The binder covered a surface of strands and flanking loops on a DUF3558 domain-containing protein from Saccharopolyspora. Nonpolar, polar and charged side chains all lined this face, along with glycine-rich loops that left backbone exposed. Nothing was assayed: the structures and all effects on binding were model predictions.

Target sequence: MFGLSACTGGGSSAGGGEETSSAPTSASSGSGLAGFNPCTFFKPEELTSFGVSTQSKDFTQVSFQPGCEWTGEKQTIGLQKNAEETVQSLGKGGGFDEFTPTTVAGREAAKMLTAGATGQGVCNYVVSAGGGIVLYQITGAMRDSVADPCGELKKIADQTASRLPE

Starting minibinder, 79 residues: NKRLFIEFLLKLLRILVVLLAENPEFDDKKPKEFFKEVMKIFNEIVGDDDEDLEEYVRESIEELSWEYRYRKRKYRERQ

Backbone model:
């Protein structure tokens, strides 16, 4: 009757099964992310190995950067997508405490700290995917709960990013 | 209580962030120093005895840093 049960679940669609190659795969707009769902990306055993709950929560820092996060005792892991940026365009825009180009699972990527984030127990890795970017994030429960937030996050990204849309 | 006070301050900060993003005198170094000082102030208010509040503050300030960056870019595109 309220159809709400079906419609409210729309954001949980499995992105991995959407091999819709008919989408413009060579477009620079990141359209290959349209079917990607950050909230179903990580496997339960991966989340457990990261020390976080398998229950996700919405994690949308800005409206064009939807995603989910998973919280554990020492850290929260986040995953977001942004179809409007590339690693290069994000880096050119500046305004980060740090933006260090790197490679993740053979993809163009960057380690990134937002303005003011240095020393606060947070880190980001932005990874090229589907013509846009996917953003991995770690946040320590306390600013010193995780000894090396960027190192921990890099391991998670290296382990999982091969499954991101091309 | 402390959480409600923090939430109120973050709302005021969001308004300020929008104004600063549209201020051409607020150049490259000022945003980084601004958010560094904001983080320091909020860390002092929170203290070190509430993990949920600490995490909330860090995530909220990072969100505002993204908002600032986005609004600054859009402002520049309109000029």
């Amino acid at each position: 009757m309220f159809g709400l049960s079906a419609c409210t679940g729309g954001g949980s669609s499995a992105g991995g099964g959407e091999e819709t190659s008919s989408a413009p795969t060579s477009a620079s707009s990141g359209s290959g992310l349209a079917g990607f769902n950050p909230c179903t990306f990580f496997k339960p055993e991966e989340l457990t190995s990261f020390g976080v709950s398998t229950q996700s929560k919405d994690f949308t820092q800005v409206s064009f950067q939807p995603g989910c996060e998973w919280t554990g005792e020492k850290q929260t892991i986040g995953l977001q997508k942004n179809a409007e940026e590339t690693v290069q365009s994000l880096g050119k825009g500046g305004g980060f405490d740090e933006f260090t180009p790197t490679t993740v699972a053979g993809r163009e990527a960057a380690k990134m700290l937002t303005a003011g984030a240095t020393g606060q127990g947070v880190c980001n890795y932005v990874v090229s995917a589907g013509g846009g970017i996917v953003l991995y994030q770690i946040t320590g429960a306390m600013r010193d709960s995780v000894a090396d937030p960027c190192g921990e996050l890099k391991k998670i990204a290296d382990q999982t990013a091969s499954r991101l849309p091309e | 209580n402390k959480r409600l006070f923090i939430e109120f301050l973050l709302k005021l900060l969001r308004i300020l962030v929008v104004l600063l993003a549209e201020n051409p005198e607020f150049d490259d170094k000022k945003p980084k120093e601004f958010f560094k000082e904001v983080m320091k102030i909020f860390n002092e208010i929170v203290g070190d005895d509430d993990e949920d509040l600490e995490e909330y503050v860090r995530e909220s300030i990072e969100e505002l840093s993204w908002e600032y960056r986005y609004r600054k870019r859009k402002y520049r595109e309109r000029q």

The binder's third helix made most of the initial contacts, reaching from Met142 to Glu85 of the target, while its second helix touched target Ala115 and Gln120. Each step mutated the working design, the best binder so far, and was compared with it.

## Step 1: Positions 55 and 63

Mutating glutamate 55 to lysine and glutamate 63 to phenylalanine, both in the third helix, was predicted to stabilize the complex. Lys55 kept the hydrogen bond to target Thr76 and packed against it instead of Thr139. Phe63 touched target Val62 as well as Gln61. Removing two negative charges near target Glu69 may have helped, though neither mutation was tested alone here. Both entered the working design.

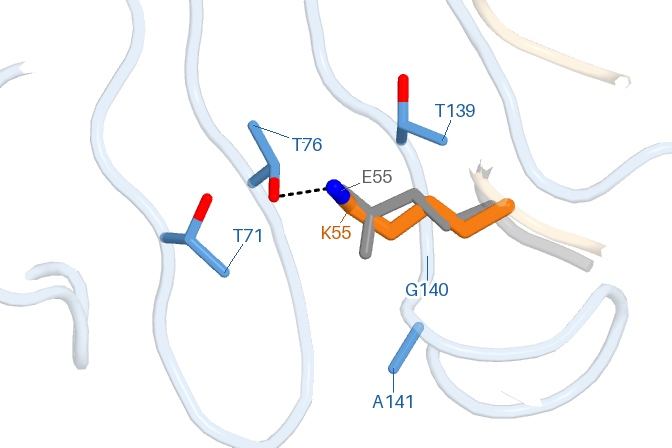
Glutamate 55 to lysine, with the old side chain gray, the new one orange, and target residues including Thr71, Thr76 and Thr139 blue. Throughout, dashed lines are the polar contacts of just the one model drawn; the text follows the consensus of the predictions, so the two can differ.

## Step 2: Positions 36 and 73

With lysine 36 to arginine and arginine 73 to phenylalanine, computed binding went down. In the second helix, Arg36 preserved the lysine's salt bridge to target Asp97. In the third, Phe73 lost the bridges to target Glu84 and Glu85 and found no substitute, making it the likelier cause. Neither was kept.

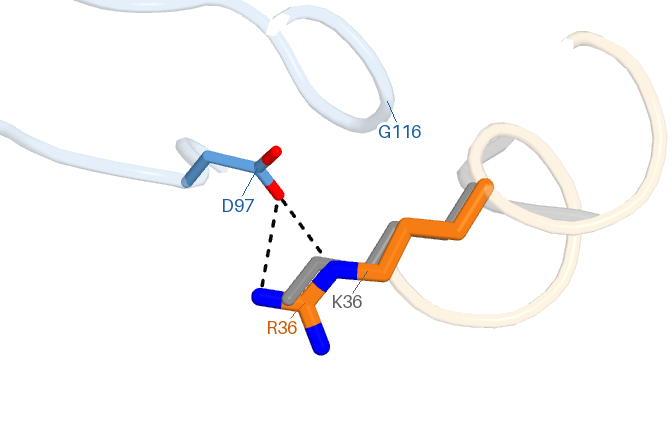
Lysine 36 to arginine beside target Asp97 and Gly116, with the old binder laid onto the new pose.

## Step 3: Position 65

Changing serine 65 to asparagine gave a design superior by the score. The serine, in the third helix, had only grazed target Thr114 and Ala115. The longer amide packed against Thr114 and hydrogen-bonded to the Ala115 backbone, probably supplying the reach that serine lacked. It was carried forward.

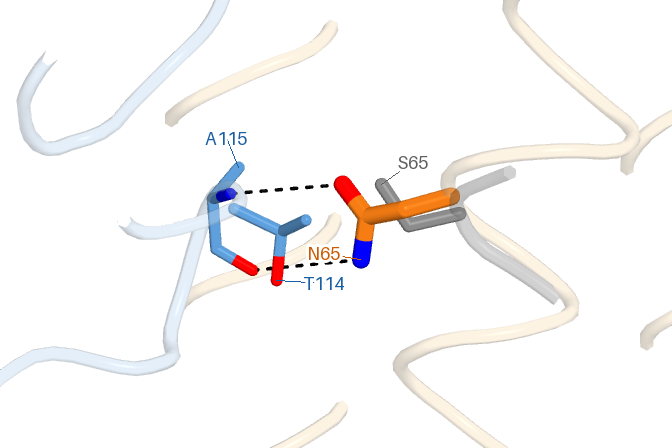
Serine 65 to asparagine beside target Thr114 and Ala115.

## Step 4: Positions 48 and 59

Aspartate 48 to arginine and glutamate 59 to arginine left computed binding about level. Arg59, in the third helix, replaced a like-charge encounter with target Glu69 by a salt bridge. Arg48, in a loop that had scarcely met the target, paired with its Asp144 but also approached its positive Arg143. Gains and costs may have cancelled, and the pair was dropped.

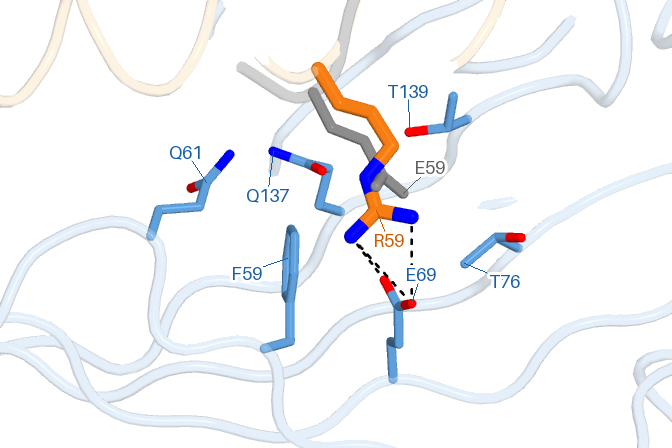
Glutamate 59 to arginine near target Phe59, Glu69 and Thr139.

## Step 5: Positions 31, 54 and 59

Computed binding went up after proline 31 to glutamine, glutamate 54 to serine and glutamate 59 to glutamine. Gln31, in the second helix, hydrogen-bonded to the backbone of target Gly95, where proline had made no lasting contact. Neutral Gln59 hydrogen-bonded to target Glu69, presumably relieving repulsion. Ser54 stayed against target Met142 but gave up a salt bridge to Arg143, which the binder's Asp48 took over. All three were retained, their separate contributions unresolved.

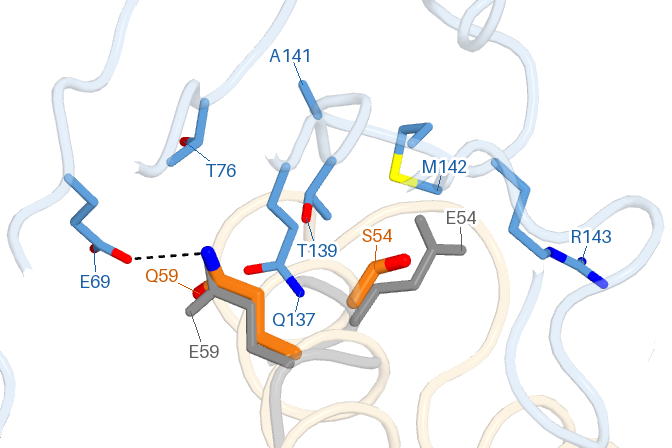
Glutamate 59 to glutamine and glutamate 54 to serine near target Glu69, Thr139, Met142 and Arg143.

## Step 6: Positions 35 and 47

Phenylalanine 35 to lysine, together with glycine 47 to leucine, was predicted to destabilize the complex. Lys35, in the second helix, still packed on target Ala115 and added hydrogen bonds to its backbone and to Thr114, while Leu47 found no steady partner. However, binder Asp28 and Gln31 lost contact with target Gly95. That loss, or a stiffer binder loop without its glycine, may explain the result. Both mutations were discarded.

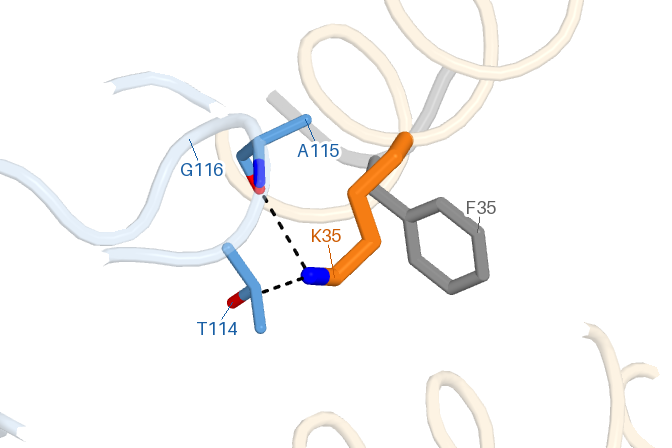
Phenylalanine 35 to lysine beside target Thr114, Ala115 and Gly116.

## Step 7: Position 43

Asparagine 43 to isoleucine made little difference to the score and was not adopted. This second-helix position still rested against target Arg143 but lost its hydrogen bond to Gln120, a bond that therefore seemed dispensable.

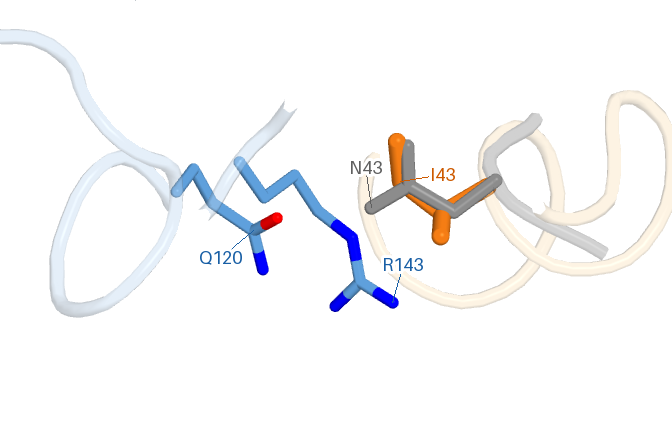
Asparagine 43 to isoleucine near target Gln120 and Arg143.

## Step 8: Positions 32 and 63

The variant carrying lysine 32 to arginine and phenylalanine 63 to glutamate scored much like the working design, which stood. Arg32, in the second helix, held target Phe96 but released Gly95. Glu63 kept target Gln61 while losing Phe59 and Val62, suggesting that the ring's extra packing added little.

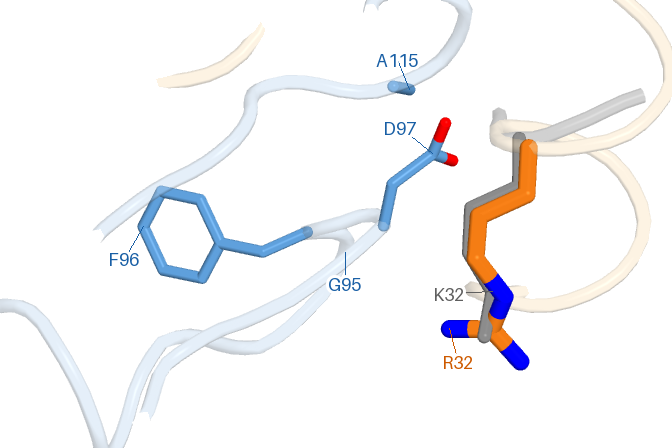
Lysine 32 to arginine near target Gly95, Phe96 and Asp97.

## Step 9: Positions 32, 65 and 73

Lysine 32 to aspartate, asparagine 65 to methionine and arginine 73 to histidine produced a design inferior by the score. Asp32 exchanged packing on target Gly95 and Phe96 for a backbone hydrogen bond to Gly95, while binder Gln31 lost its own. Met65 lacked the amide that had bonded to target Ala115, and the shorter, largely neutral His73 lost the bridges to target Glu84 and Glu85. Any of these could have contributed, and none was kept.

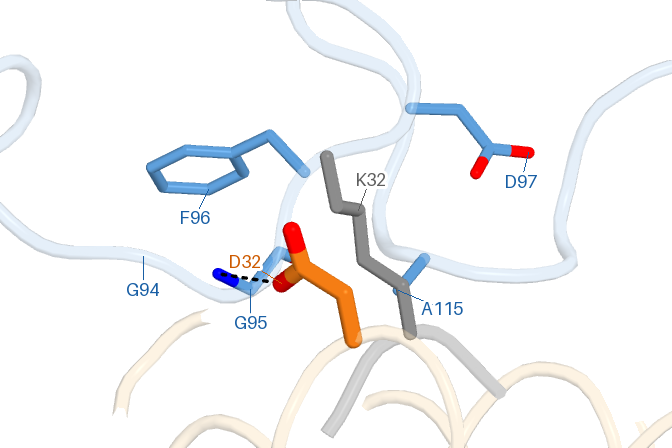
Lysine 32 to aspartate near target Gly95, Phe96 and Asp97.

## Step 10: Position 66

Computed binding hardly moved with tryptophan 66 to phenylalanine. The smaller ring, on the third helix, still packed against target Phe64, Gln65, Met112 and Leu135, trading Leu90 for Thr114. This largely nonpolar patch apparently accepted either aromatic. Tryptophan remained.

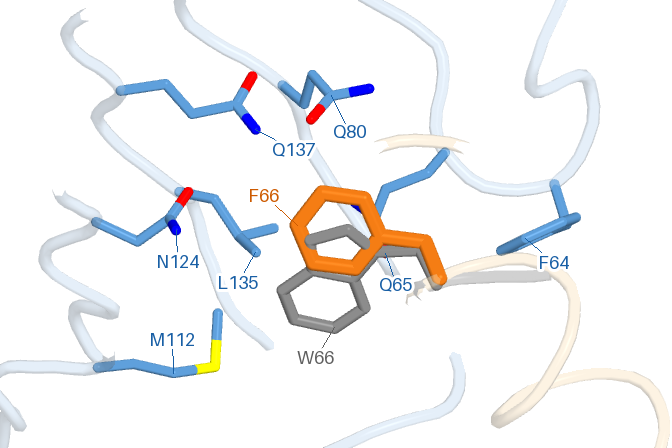
Tryptophan 66 to phenylalanine among target Phe64, Gln65, Met112 and Leu135.

## Step 11: Position 39

Methionine 39 to tyrosine was effectively neutral by the score and was set aside. From the second helix, the ring reached target Gly116 and Ala117 in addition to Gln120, but wider coverage of this loop brought no predicted benefit.

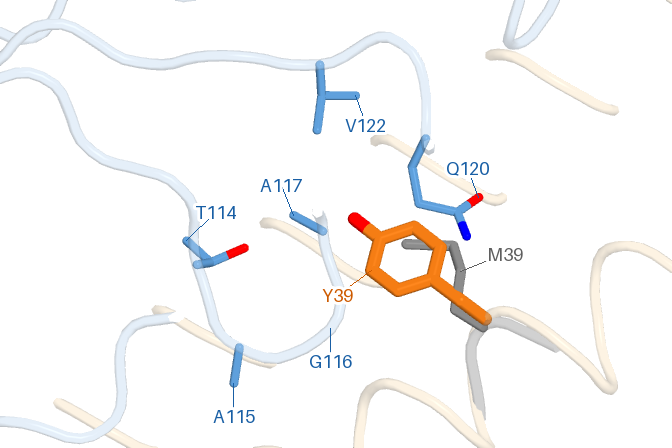
Methionine 39 to tyrosine beside target Gly116, Ala117 and Gln120.

## Step 12: Positions 49, 58 and 74

After aspartate 49 to glutamate, arginine 58 to lysine and lysine 74 to tyrosine, computed binding went down sharply. Binder Arg58 had hydrogen-bonded to the backbone of target Gln120, Gly140 and Ala141. Lys58 lost the Ala141 bond and shifted its packing from Met142 and Arg143 to Val122 and Thr139, plausibly because an amine cannot span acceptors as a guanidinium group does. Tyr74 also forfeited the salt bridge to target Glu84, so position 58 could not take the whole blame. Loop position 49 remained peripheral. All three were rejected.

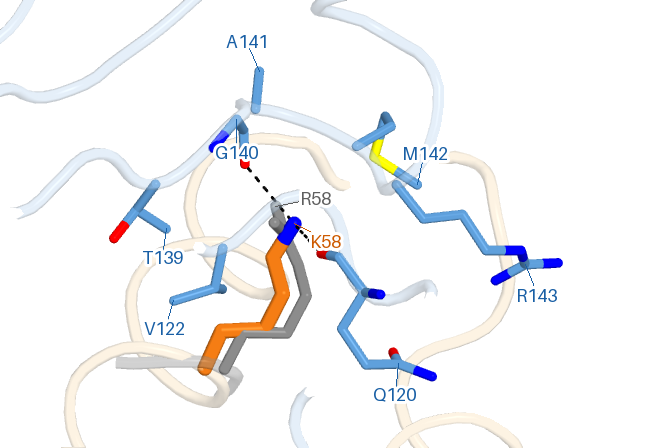
Arginine 58 to lysine among target Gln120, Gly140, Ala141, Met142 and Arg143.

## Step 13: Positions 32 and 57

Pairing lysine 32 to arginine with valine 57 to threonine left the score essentially unchanged. Arg32 again touched target Phe96 without Gly95, and position 57, in the third helix, had no stable target contact either way. The working design stayed.

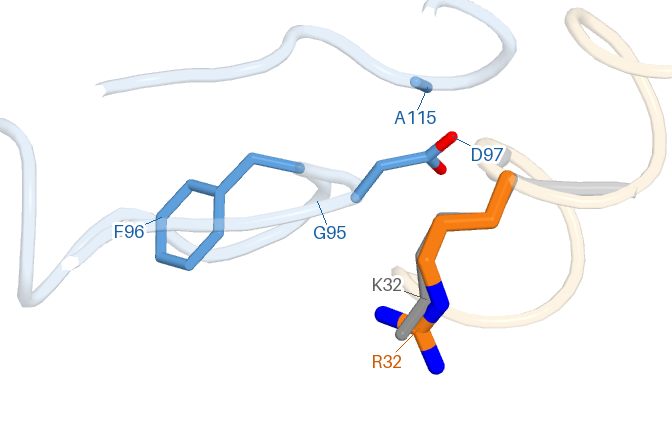
Lysine 32 to arginine beside target Gly95 and Phe96.

## Step 14: Positions 32 and 66

Lysine 32 to arginine with tryptophan 66 to phenylalanine was predicted neither to stabilize nor to destabilize the complex. Arg32 now retained both target Gly95 and Phe96, and Phe66 sat as in step 10. These conservative mutations preserved charge and aromatic packing, but were not adopted.

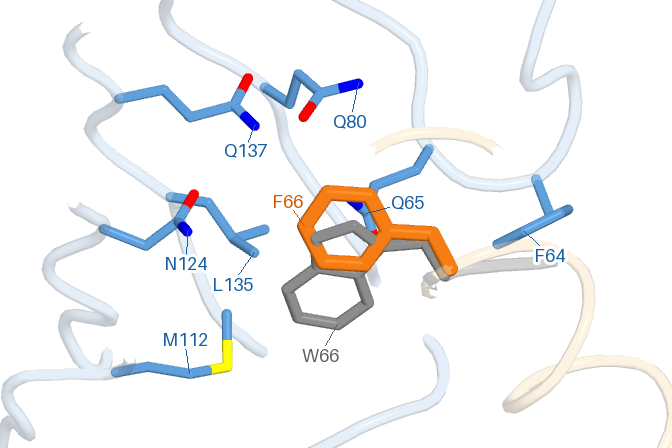
Tryptophan 66 to phenylalanine near target Phe64, Met112 and Leu135.

## Step 15: Positions 63 and 66

Computed binding held steady with phenylalanine 63 to glutamate and tryptophan 66 to phenylalanine. Glu63 touched only target Gln61. Phe66 left target Phe64 and Leu90 for Gln61 and Val62 while keeping Gln65, Met112 and Leu135, perhaps covering for the missing ring. Neither mutation advanced.

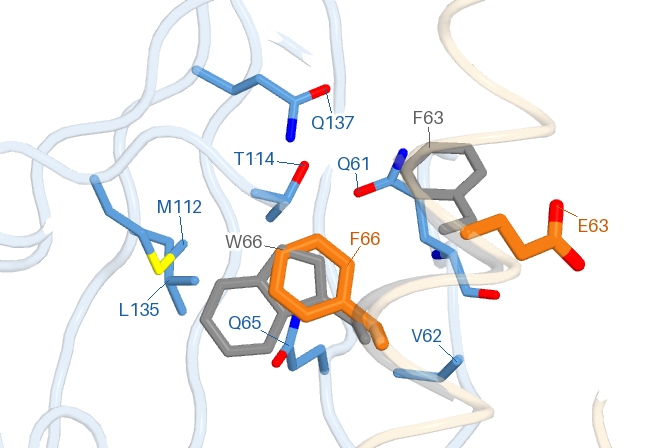
Tryptophan 66 to phenylalanine and phenylalanine 63 to glutamate near target Gln61, Val62, Met112 and Leu135.

## Step 16: Positions 19 and 66

Leucine 19 to alanine plus tryptophan 66 to phenylalanine roughly tied with the working design and did not replace it. Position 19, in the first helix, made no sustained target contact before or after, and Phe66 again traded target Leu90 for Thr114.

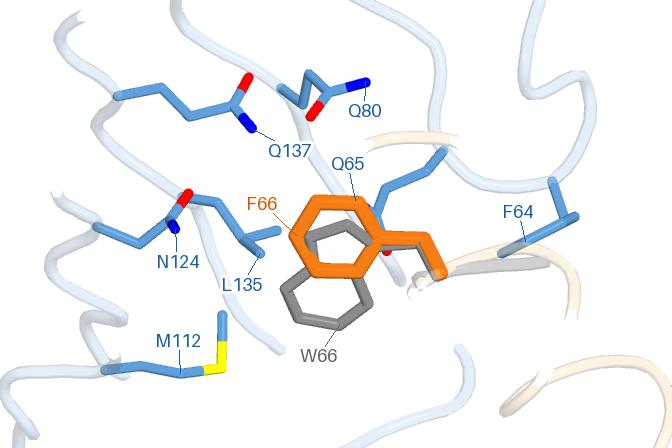
Tryptophan 66 to phenylalanine against target Phe64, Gln65, Met112 and Leu135.

## Step 17: Position 63

Alone, phenylalanine 63 to glutamate had no appreciable effect on computed binding and was not kept. Contacts with target Phe59 and Val62 disappeared, although binder Trp66 picked up Val62. This pointed to Lys55 as the likelier source of the gain in step 1.

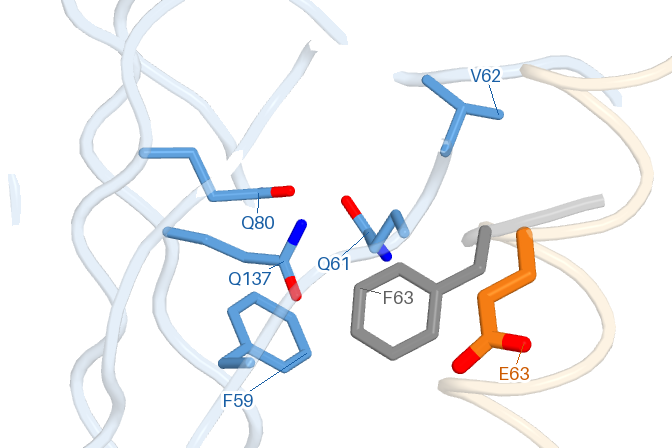
Phenylalanine 63 to glutamate near target Phe59, Gln61 and Val62.

## Step 18: Positions 32, 43 and 54

The combination of lysine 32 to tyrosine, asparagine 43 to methionine and serine 54 to tryptophan was inferior by the score. Tyr32 gained target Asp97 and Ala115, and Trp54 spread from target Met142 onto Gln120, Ala141 and Arg143. Met43 lost the hydrogen bond to target Gln120 and the packing on Arg143. Binder Phe35 also left target Ala115, and Gln31 lost its bond to Gly95, so the bulky rings may have displaced better contacts. None was retained.

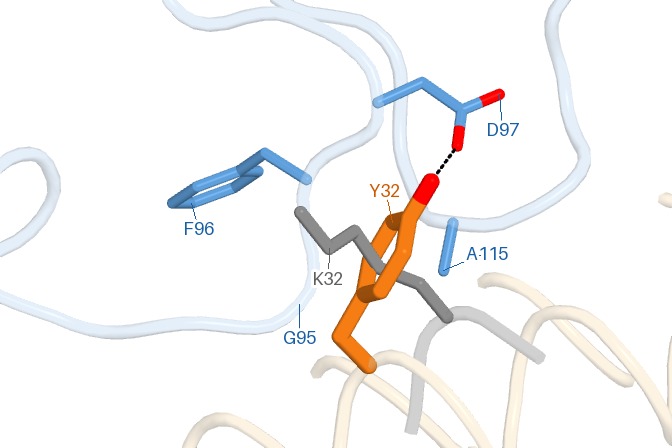
Lysine 32 to tyrosine near target Gly95, Phe96, Asp97 and Ala115.

## The resulting design

The best design emerged from step 5 and carried Gln31, Ser54, Lys55, Gln59, Phe63 and Asn65. It was far superior to the start by the score, with a confidently predicted interface.

Final sequence: NKRLFIEFLLKLLRILVVLLAENPEFDDKKQKEFFKEVMKIFNEIVGDDDEDLSKYVRQSIEFLNWEYRYRKRKYRERQ

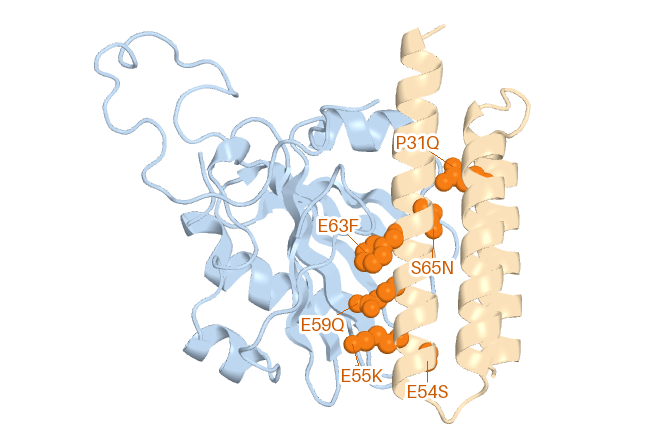
The final complex, with the target pale blue, the binder pale orange and side chains that differ from the start as orange spheres.

The predictions favored a third helix with polar groups matched to their partners: Arg58 against the backbone of target Gln120, Gly140 and Ala141, Asn65 against that of Ala115, Lys55 by Thr76, and neutral Gln59 by Glu69. They also favored positive residues at binder positions 73 and 74, facing target Glu84 and Glu85. Only Asn65 was shown to help on its own. Either tryptophan or phenylalanine at binder position 66 served over target Met112 and Leu135, while positions 39, 43 and 63 tolerated substitution.

On the second helix, the predictions favored Gln31 bonded to the backbone of target Gly95, with lysine or arginine at position 32 over Phe96. They argued, from combined mutations, against shortening Arg58, removing the charge at 73 or 74, disturbing the contacts with target Gly95, and adding bulk at 32 and 54 merely to cover more surface.